# Tracing side-chain changes in a minibinder against an M24 metallopeptidase

The target was an M24 family metallopeptidase from Rhodobacterales, possibly a single domain of it. The site combined an exposed strand edge with a neighbouring helix, whose face mixed nonpolar and charged residues.

Target sequence: MTITQDDELQGLSVIGRIVANTVHAMSRALEPGITTQELDEIGRALLDAAGAVSAPEATYDFPGATCISVNEEIAHGIPGARVIKAGDLVNIDVSASKDGFFADTGATFQVPPVK

Starting minibinder, 87 residues: MTVRQIRDGDDLYVIVFLDADEIEEGDTVVSPGVFKRLDGEEVELSPPQPMTVPKNAENPNGRFAVAFVYIDAADYVVEEDFSILKR

The two are predicted to dock like this:
């Protein structure tokens, strides 16, 4: 059985939109005082609600749904107890799959100063 | 390698199709770092992280395909080639 190119493009667009929406929602939750684990939990909840599976978690046993790197951390930062502070540079990388289609996205955000 | 670019909202979606003889488990697909504004100006942007082909990855059509989403980049186009790093 052969999947048509239109079906393939649609599947890739769907998962692409899911990971983009997830990064956008995580960026809106980014504030001083949140931990990287709490931020990751937001990403997990959104992927779960969309029926998507975290690619690092599912295929490499990564200990998080998303990769969150703060300031000097090299890629693939592991969500944990680190508390995000005003002025931090936070990279959020979301890689996921749905129905066999994979998407990856990532962006770096600077956390606004606390007044 | 075939590349399709789609704009949705503020984001740029770049879909990369790879034939079965171009990629295997553990290879890494790397986004270019040079973009062009739709008005013609060339810029450098931070791309999404490279994607390593996961173990047991299966695309329903028998080839590997991935969507790279460039956040807030709807005003840009990717004109340079993607790279493949063999494991």
């Amino acid at each position: 059985m052969t999947i048509t190119q239109d079906d393939e493009l649609q599947g890739l667009s769907v998962i692409g939109r899911i990971v983009a929406n997830t990064v956008h929602a995580m960026s809106r939750a980014l504030e001083p005082g949140i931990t990287t684990q709490e931020l990751d939990e937001i990403g997990r909840a959104l992927l779960d609600a969309a029926g998507a599976v975290s690619a690092p978690e599912a295929t490499y046993d990564f200990p998080g749904a998303t990769c969150i790197s703060v300031n000097e951390e090299i890629a693939h930062g592991i969500p944990g107890a680190r508390v995000i502070k005003a002025g931090d540079l936070v990279n959020i990388d979301v890689s996921a799959s749905k129905d066999g289609f994979f998407a990856d996205t990532g962006a770096t955000f600077q956390v606004p100063p606390v007044k | 390698m075939t590349v399709r670019q789609i704009r949705d909202g503020d984001d740029l979606y770049v879909i990369v199709f790879l034939d079965a003889d171009e990629i295997e488990e553990g290879d890494t697909v790397v986004s270019p770092g040079v973009f062009k504004r739709l008005d013609g100006e060339e810029v450098e942007l931070s791309p999404p992280q490279p994607m390593t082909v996961p173990k047991n990855a299966e695309n329903p059509n028998g080839r590997f395909a991935v969507a790279f989403v460039y956040i807030d980049a709807a005003d840009y186009v990717v004109e340079e080639d993607f790279s493949i790093l063999k494991r």

Every structure and binding outcome here was computed, and none was measured.

At the start, binder strand 7 paired with the target strand around Phe102 to Thr105, while binder strand 2 lay against the helix. Each mutant was made from the baseline, the best design at that point. Changed residues always belong to the binder.

## Mutant 1

The changes were Phe17 to Gln, Arg63 to Lys and Val69 to Leu. Phe17 had touched target Glu8 and Leu12, Arg63 had salt-bridged Glu8, and Val69 had met target Gly16 and Thr105. Predicted binding went down, and the baseline stayed. Leu69 kept its backbone bonds and reached target Ala20, which binder Ile71 lost, suggesting crowding. The salt bridge and position 17's Leu12 contact also disappeared.

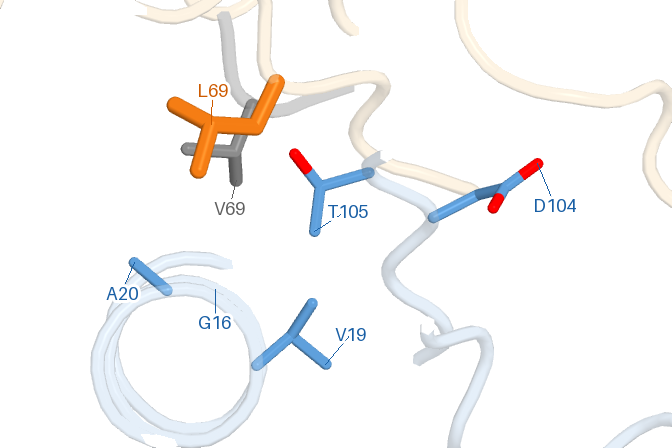
Val69 to Leu, with the old side chain gray, the new one orange, and target Gly16, Ala20 and Thr105 blue. These views use one predicted model apiece and draw its polar contacts as dashes; the text goes by what most predictions agree on, which may be fewer bonds.

## Mutant 2

Arg4 to Val, Glu58 to Tyr and Asn61 to Lys came together. Arg4 had grazed target Leu9, Glu58 had no steady partner, and Asn61 had hydrogen-bonded to target Glu8. Following these changes, the binder was predicted to bind about as strongly as before, leaving the baseline in place. Lys61 exchanged the hydrogen bond for a salt bridge to target Asp7, perhaps an even trade.

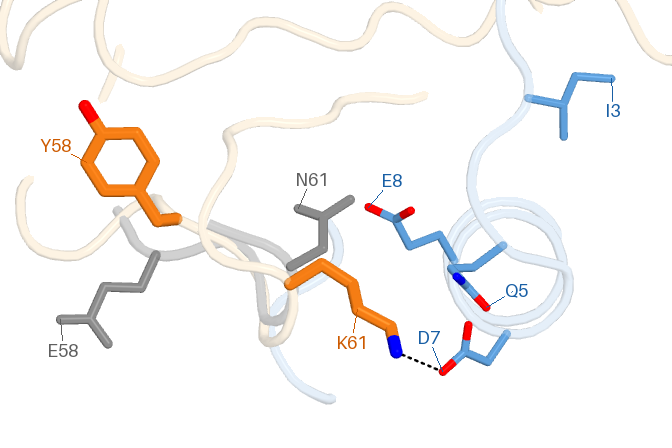
Asn61 to Lys and Glu58 to Tyr, with target Asp7 and Glu8.

## Mutant 3

This combined Phe17 to Trp, Pro48 to Thr, Pro50 to Thr and Asn61 to Asp. On the target, Phe17 had touched Glu8 and Leu12, Pro48 Thr105, Pro50 faintly Asp104, and Asn61 Glu8. The changes boosted predicted binding and were carried forward. Trp17 hydrogen-bonded to Glu8 and covered target Leu9 and Leu12. Its large ring with a polar NH may have outweighed the contacts lost at positions 48 and 61.

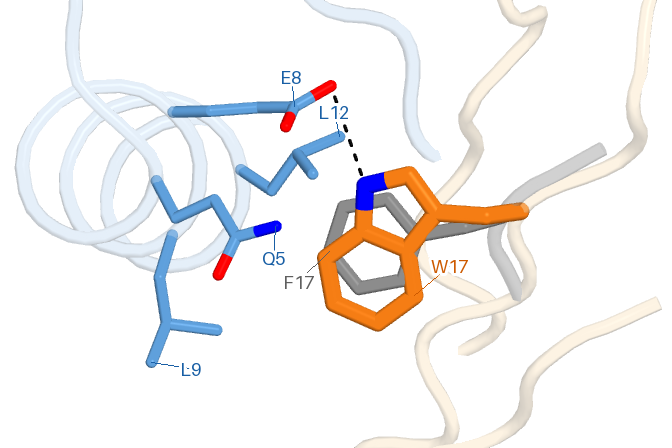
Phe17 to Trp, with target Glu8, Leu9 and Leu12.

## Mutant 4

One loop received Glu58 to Tyr, Pro60 to Gln and Arg63 to Thr. Glu58 had brushed target Gly100, Pro60 had touched target Ile3, and Arg63 had paired with target Glu8. Modelled affinity was roughly conserved, and the baseline stayed. No replacement held a steady contact, so even the salt bridge appeared dispensable here.

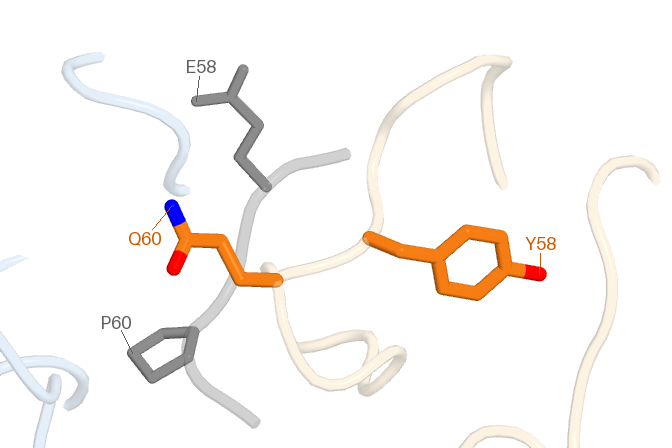
Pro60 to Gln and Glu58 to Tyr, with the old binder laid onto the new pose.

## Mutant 5

The changes were Asp8 to His, Tyr13 to Phe, Phe68 to His and Ile71 to Asp. On the target, binder Asp8 had salt-bridged Arg17, Tyr13 had covered Gly16 and Arg17, Phe68 had met Asp104, and Ile71 had nestled among Ala20, Val23, His24 and Ala107. Computed engagement fell far below the baseline. His68 and Asp71 gained hydrogen bonds, but the salt bridge and binder Asp11's bond to His24 vanished. Placing a carboxylate by a largely nonpolar patch probably added to the cost.

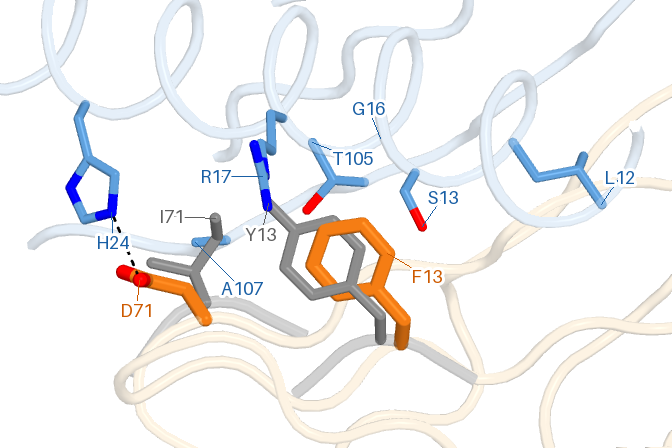
Tyr13 to Phe and Ile71 to Asp, with target Gly16, Arg17 and His24.

## Mutant 6

This combined Asn59 to Leu, Arg63 to Ile, Ala67 to Lys and Asp72 to Leu. Ala67, in the paired strand, had sat against target Leu12 and Ala103. Arg63 had bridged to target Glu8, while Asn59 and Asp72 had grazed target Phe101 and His24, respectively. Predicted binding went sharply downward, and no reliable pose emerged. Lysine plausibly could not fit between the target's helix and strand.

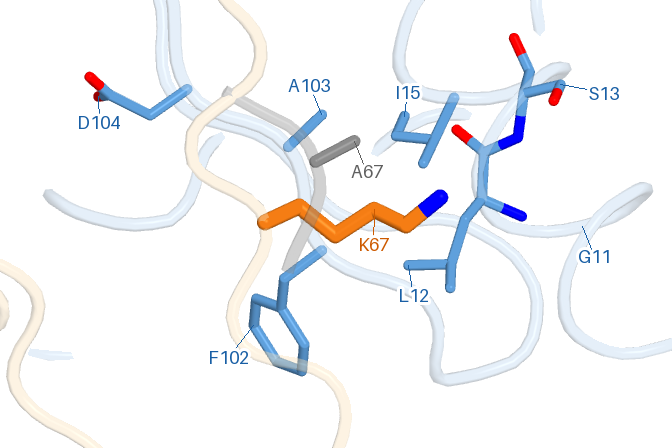
Ala67 to Lys laid onto the earlier pose, with target Leu12, Phe102 and Ala103.

## Mutant 7

Tyr13 to His accompanied Ser46 to Gln and Ala65 to Val. Tyr13 had covered target Gly16 and Arg17, Ala65 had met target Leu12, and Ser46 had no steady partner. The mutant was expected to bind about as strongly as the baseline, which stayed. His13 kept only Gly16, and Val65 kept Leu12. New contacts from binder Val69 to target Val19 and Thr105 may have compensated.

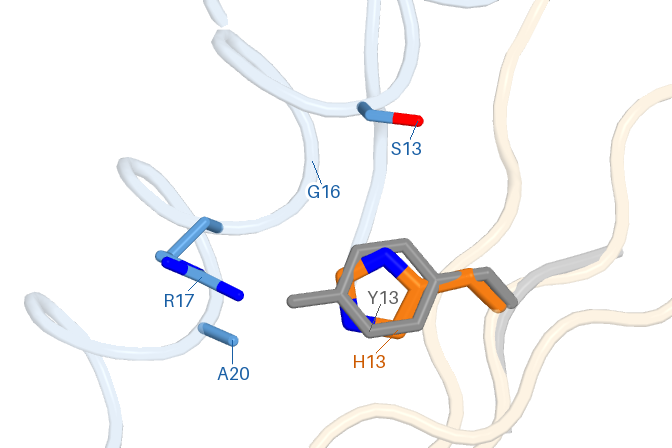
Tyr13 to His, with target Gly16 and Arg17.

## Mutant 8

The changes were Ile15 to Leu, Trp17 to Glu and Asp61 to Asn. Ile15 and Trp17 had shared target Leu12, Trp17 had bonded to target Glu8, and Asp61 had no steady contact. The set boosted predicted binding and became the baseline. Leu15 and Glu17 still touched Leu12, while binder Asn59 and Asn61 hydrogen-bonded to Glu8. Better seating of that loop may have outweighed repulsion between Glu17 and Glu8.

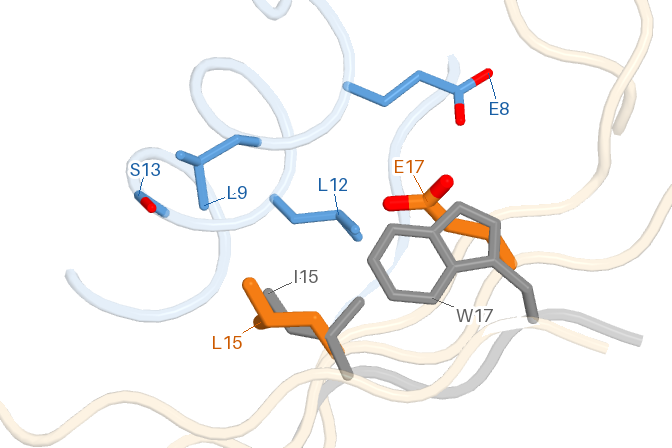
Trp17 to Glu and Ile15 to Leu, with target Glu8 and Leu12.

## Mutant 9

This combined Met51 to Arg, Ala57 to Leu, Asn61 to Lys and Ile71 to Val. Met51 and Ala57 had touched target Phe102, Asn61 target Glu8, and Ile71 the patch around target Val23. Modelled affinity was severely compromised. Arg51 still reached Phe102, but Leu57 did not, Lys61 lost the Glu8 bond, and Val71 retained only target His24. Both ends of the interface seemed to loosen.

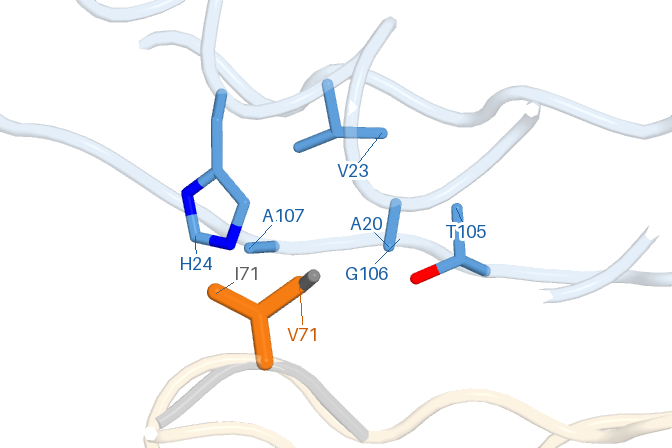
Ile71 to Val, with target Ala20, Val23, His24 and Ala107.

## Mutant 10

Tyr13 to Arg came with Tyr70 to Glu. Tyr13 had lain over target Gly16 and Arg17, and Tyr70 had skimmed target Thr105. Predicted engagement was greatly reduced relative to the baseline, with no dependable pose. Repulsion between Arg13 and target Arg17 was one possible cause, though neither change was tested alone.

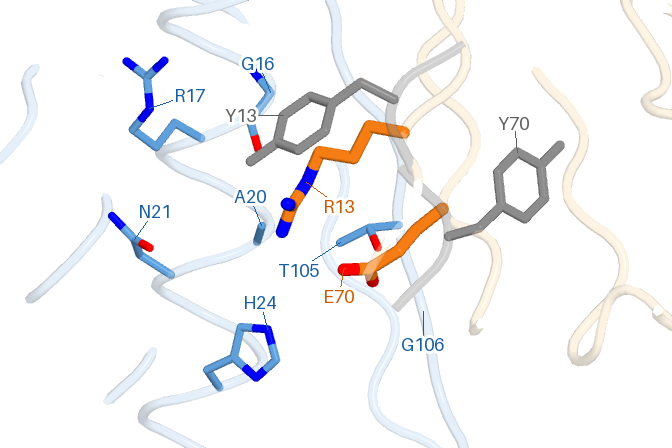
Tyr13 to Arg and Tyr70 to Glu laid onto the earlier pose, with target Arg17 and Thr105.

## Mutant 11

Glu17 to Phe was paired with Ala67 to Lys. Both old residues had touched target Leu12, and Ala67 had made backbone bonds to target Phe102 and Asp104. Computed binding dropped steeply, and the binder could not be placed reliably. Because the starting design had accommodated Phe17, the lysine was the likelier cause.

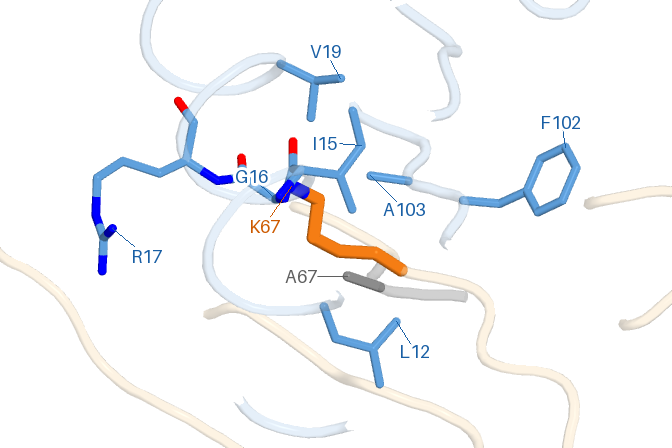
Ala67 to Lys laid onto the earlier pose, with target Leu12, Ile15 and Ala103.

## Mutant 12

The changes were Glu17 to Pro and Phe64 to Val. Glu17 had touched target Glu8 and Leu12, and Phe64 target Phe102. Afterwards, the binder was predicted to bind far more weakly. Neither replacement held a contact, and binder Val66 also lost Phe102. Proline may have disturbed strand 2, while valine probably lacked the ring's reach.

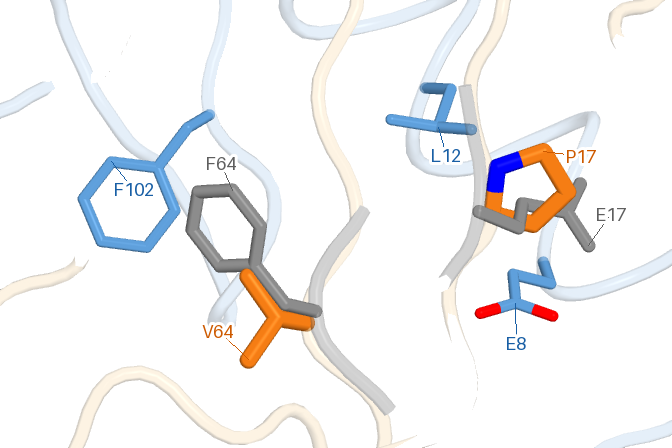
Glu17 to Pro and Phe64 to Val, with target Glu8, Leu12 and Phe102.

## Mutant 13

Glu17 to Ala and Phe64 to Glu replaced the same partners of target Glu8, Leu12 and Phe102. They greatly reduced predicted binding. The pose shifted, Glu64 met target Met1, and binder Asp8 and Tyr13 let go of target Arg17. Together with mutant 12, this suggested that Phe64 helped hold the binder in position.

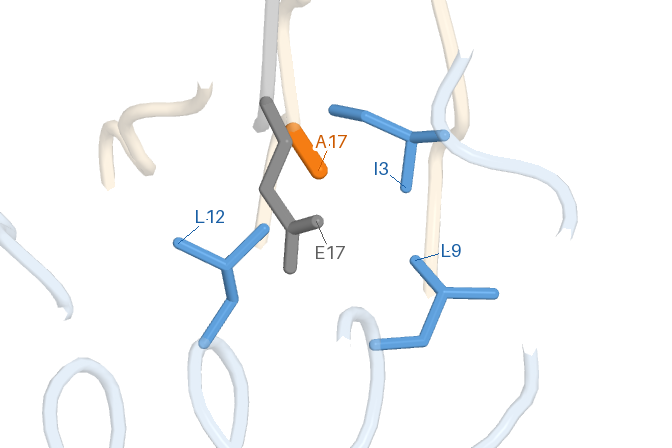
Glu17 to Ala, with the old binder laid onto the new pose and target Ile3, Leu9 and Leu12.

## Mutant 14

This combined Ala57 to Leu, Asn59 to Ser and Phe68 to Tyr. On the target, Ala57 had touched Phe102, Phe68 had met Asp104, and Asn59 had engaged Glu8, Gly100 and Phe101. Expected affinity was compromised. Leu57 kept Phe102, but Tyr68 only brushed Asp104, and neither Ser59 nor binder Asn61 bonded to Glu8. Serine was perhaps too short to support that network.

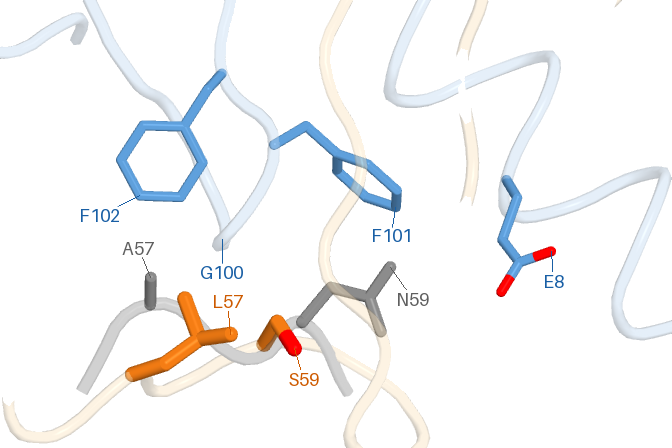
Asn59 to Ser and Ala57 to Leu, with target Glu8, Gly100 and Phe102.

## Mutant 15

The changes were Arg4 to Lys, Ala67 to Gly and Phe68 to Tyr. Arg4 had salt-bridged target Asp6, Ala67 had touched target Leu12 and Ala103, and Phe68 target Asp104. Modelled engagement fell far below the baseline. The salt bridge disappeared, Tyr68 scarcely reached Asp104, and Gly67 kept only its backbone bonds. Strand pairing apparently needed side-chain support.

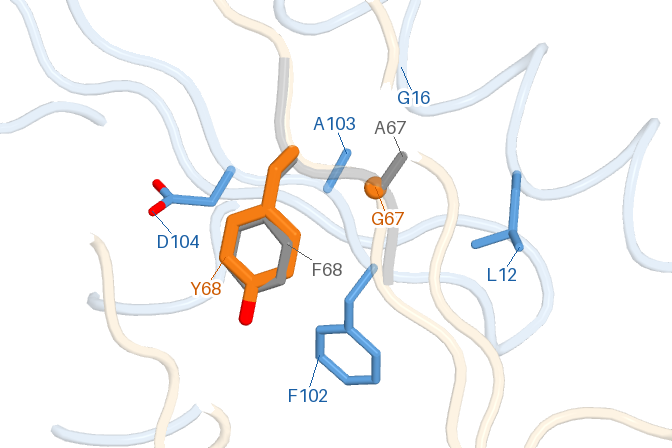
Ala67 to Gly and Phe68 to Tyr, with target Leu12, Ala103 and Asp104.

## Mutant 16

Glu17 to Asp came with Pro60 to Lys. Glu17 had touched target Glu8 and Leu12, and Pro60 target Phe101. Predicted binding showed no clear movement, and the baseline stayed. Asp17 remained near Glu8, but both positions lost their packing, which therefore seemed to contribute little.

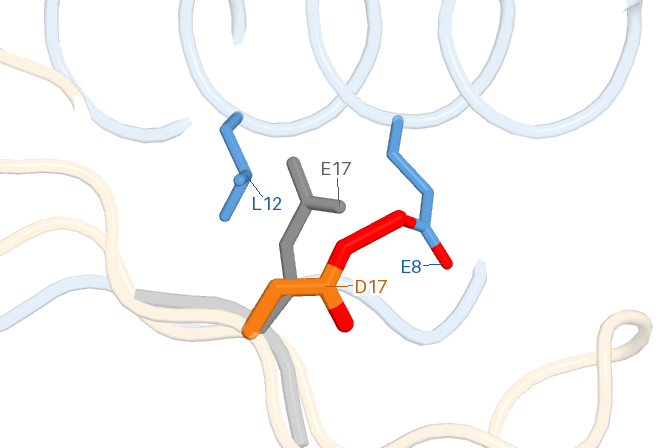
Glu17 to Asp, with target Glu8 and Leu12.

## Mutant 17

Leu15 to Phe and Glu17 to Asp altered residues that had both rested on target Leu12. The mutant was predicted to bind about as strongly as before and was not kept. Phe15 spread across target Leu9, Leu12 and Ser13, possibly offsetting the Leu12 contacts lost by Asp17 and binder Ala67.

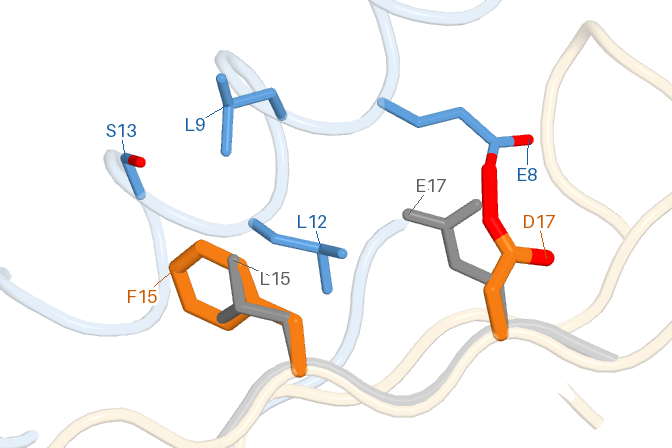
Leu15 to Phe and Glu17 to Asp, with target Glu8, Leu9, Leu12 and Ser13.

## Mutant 18

This combined Leu15 to Ile, Pro60 to Phe and Ile71 to Phe. Their target partners had been Leu12, Phe101 and the Val23 patch, respectively. The changes reduced computed binding. Ile15 kept Leu12, Phe60 lost contact, and Phe71 added target Thr105. Binder Asp11 lost its bond to target His24, perhaps because of the bulkier ring at 71.

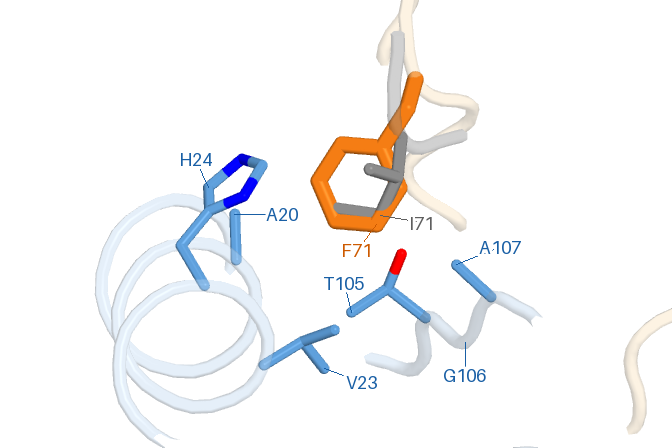
Ile71 to Phe, with target Val23, His24 and Thr105.

## Mutant 19

The changes were Ile71 to Pro and Val78 to Ala. Ile71 had touched target Ala20, Val23, His24 and Ala107, while Val78, in strand 8, had no steady partner. Predicted affinity improved, and both changes were kept. Pro71 only skimmed the patch, but binder Val69 reached target Val19, and binder Tyr13 bonded to the backbone of target Arg17. Proline may have stiffened the loop after the paired strand, although its own contacts did not explain the gain.

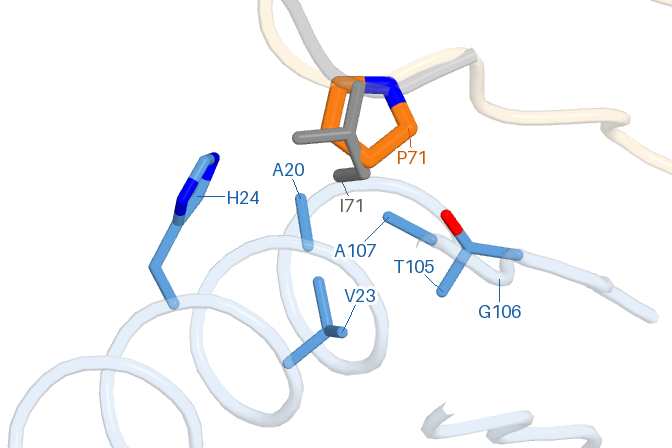
Ile71 to Pro, with target Val23, His24 and Ala107.

## The best design and what the target wants

Mutant 19 was the best overall, with far better predicted binding than the start. It carried Ile15 to Leu, Phe17 to Glu, Pro48 to Thr, Pro50 to Thr, Ile71 to Pro and Val78 to Ala.

Final sequence: MTVRQIRDGDDLYVLVELDADEIEEGDTVVSPGVFKRLDGEEVELSPTQTMTVPKNAENPNGRFAVAFVYPDAADYVAEEDFSILKR

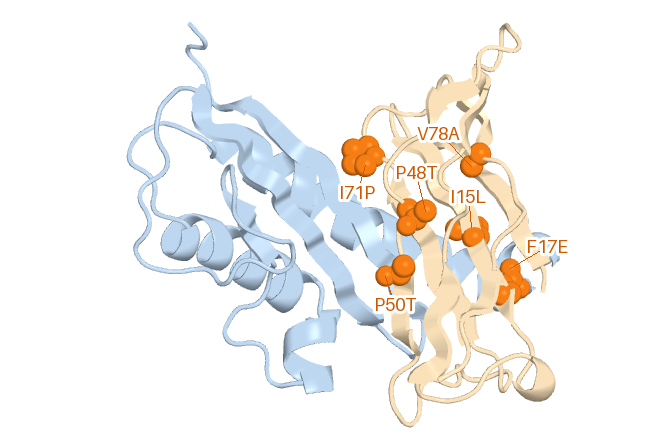
The final complex, with the target pale blue, the binder pale orange and side chains that differ from the start as orange spheres.

The predictions favored binder residues 65 to 69 pairing with target Phe102 to Thr105, with a small alanine at 67, valine at 69 and phenylalanines at 64 and 68. Along the helix, they favored a ring at binder position 13 over target Gly16 and a hydrophobic residue at 15 against target Leu12. Polar contacts framed this core: binder Asp8 with target Arg17, binder Asp11 with target His24, and binder Asn59 and Asn61 with target Glu8. Binder position 17 tolerated varied chemistry, and 71 did best as proline.

Because changes came in groups, individual preferences remained inferences. The predictions argued against lysine or glycine at 67, arginine at 13, aspartate at 71 and removing the ring at 64.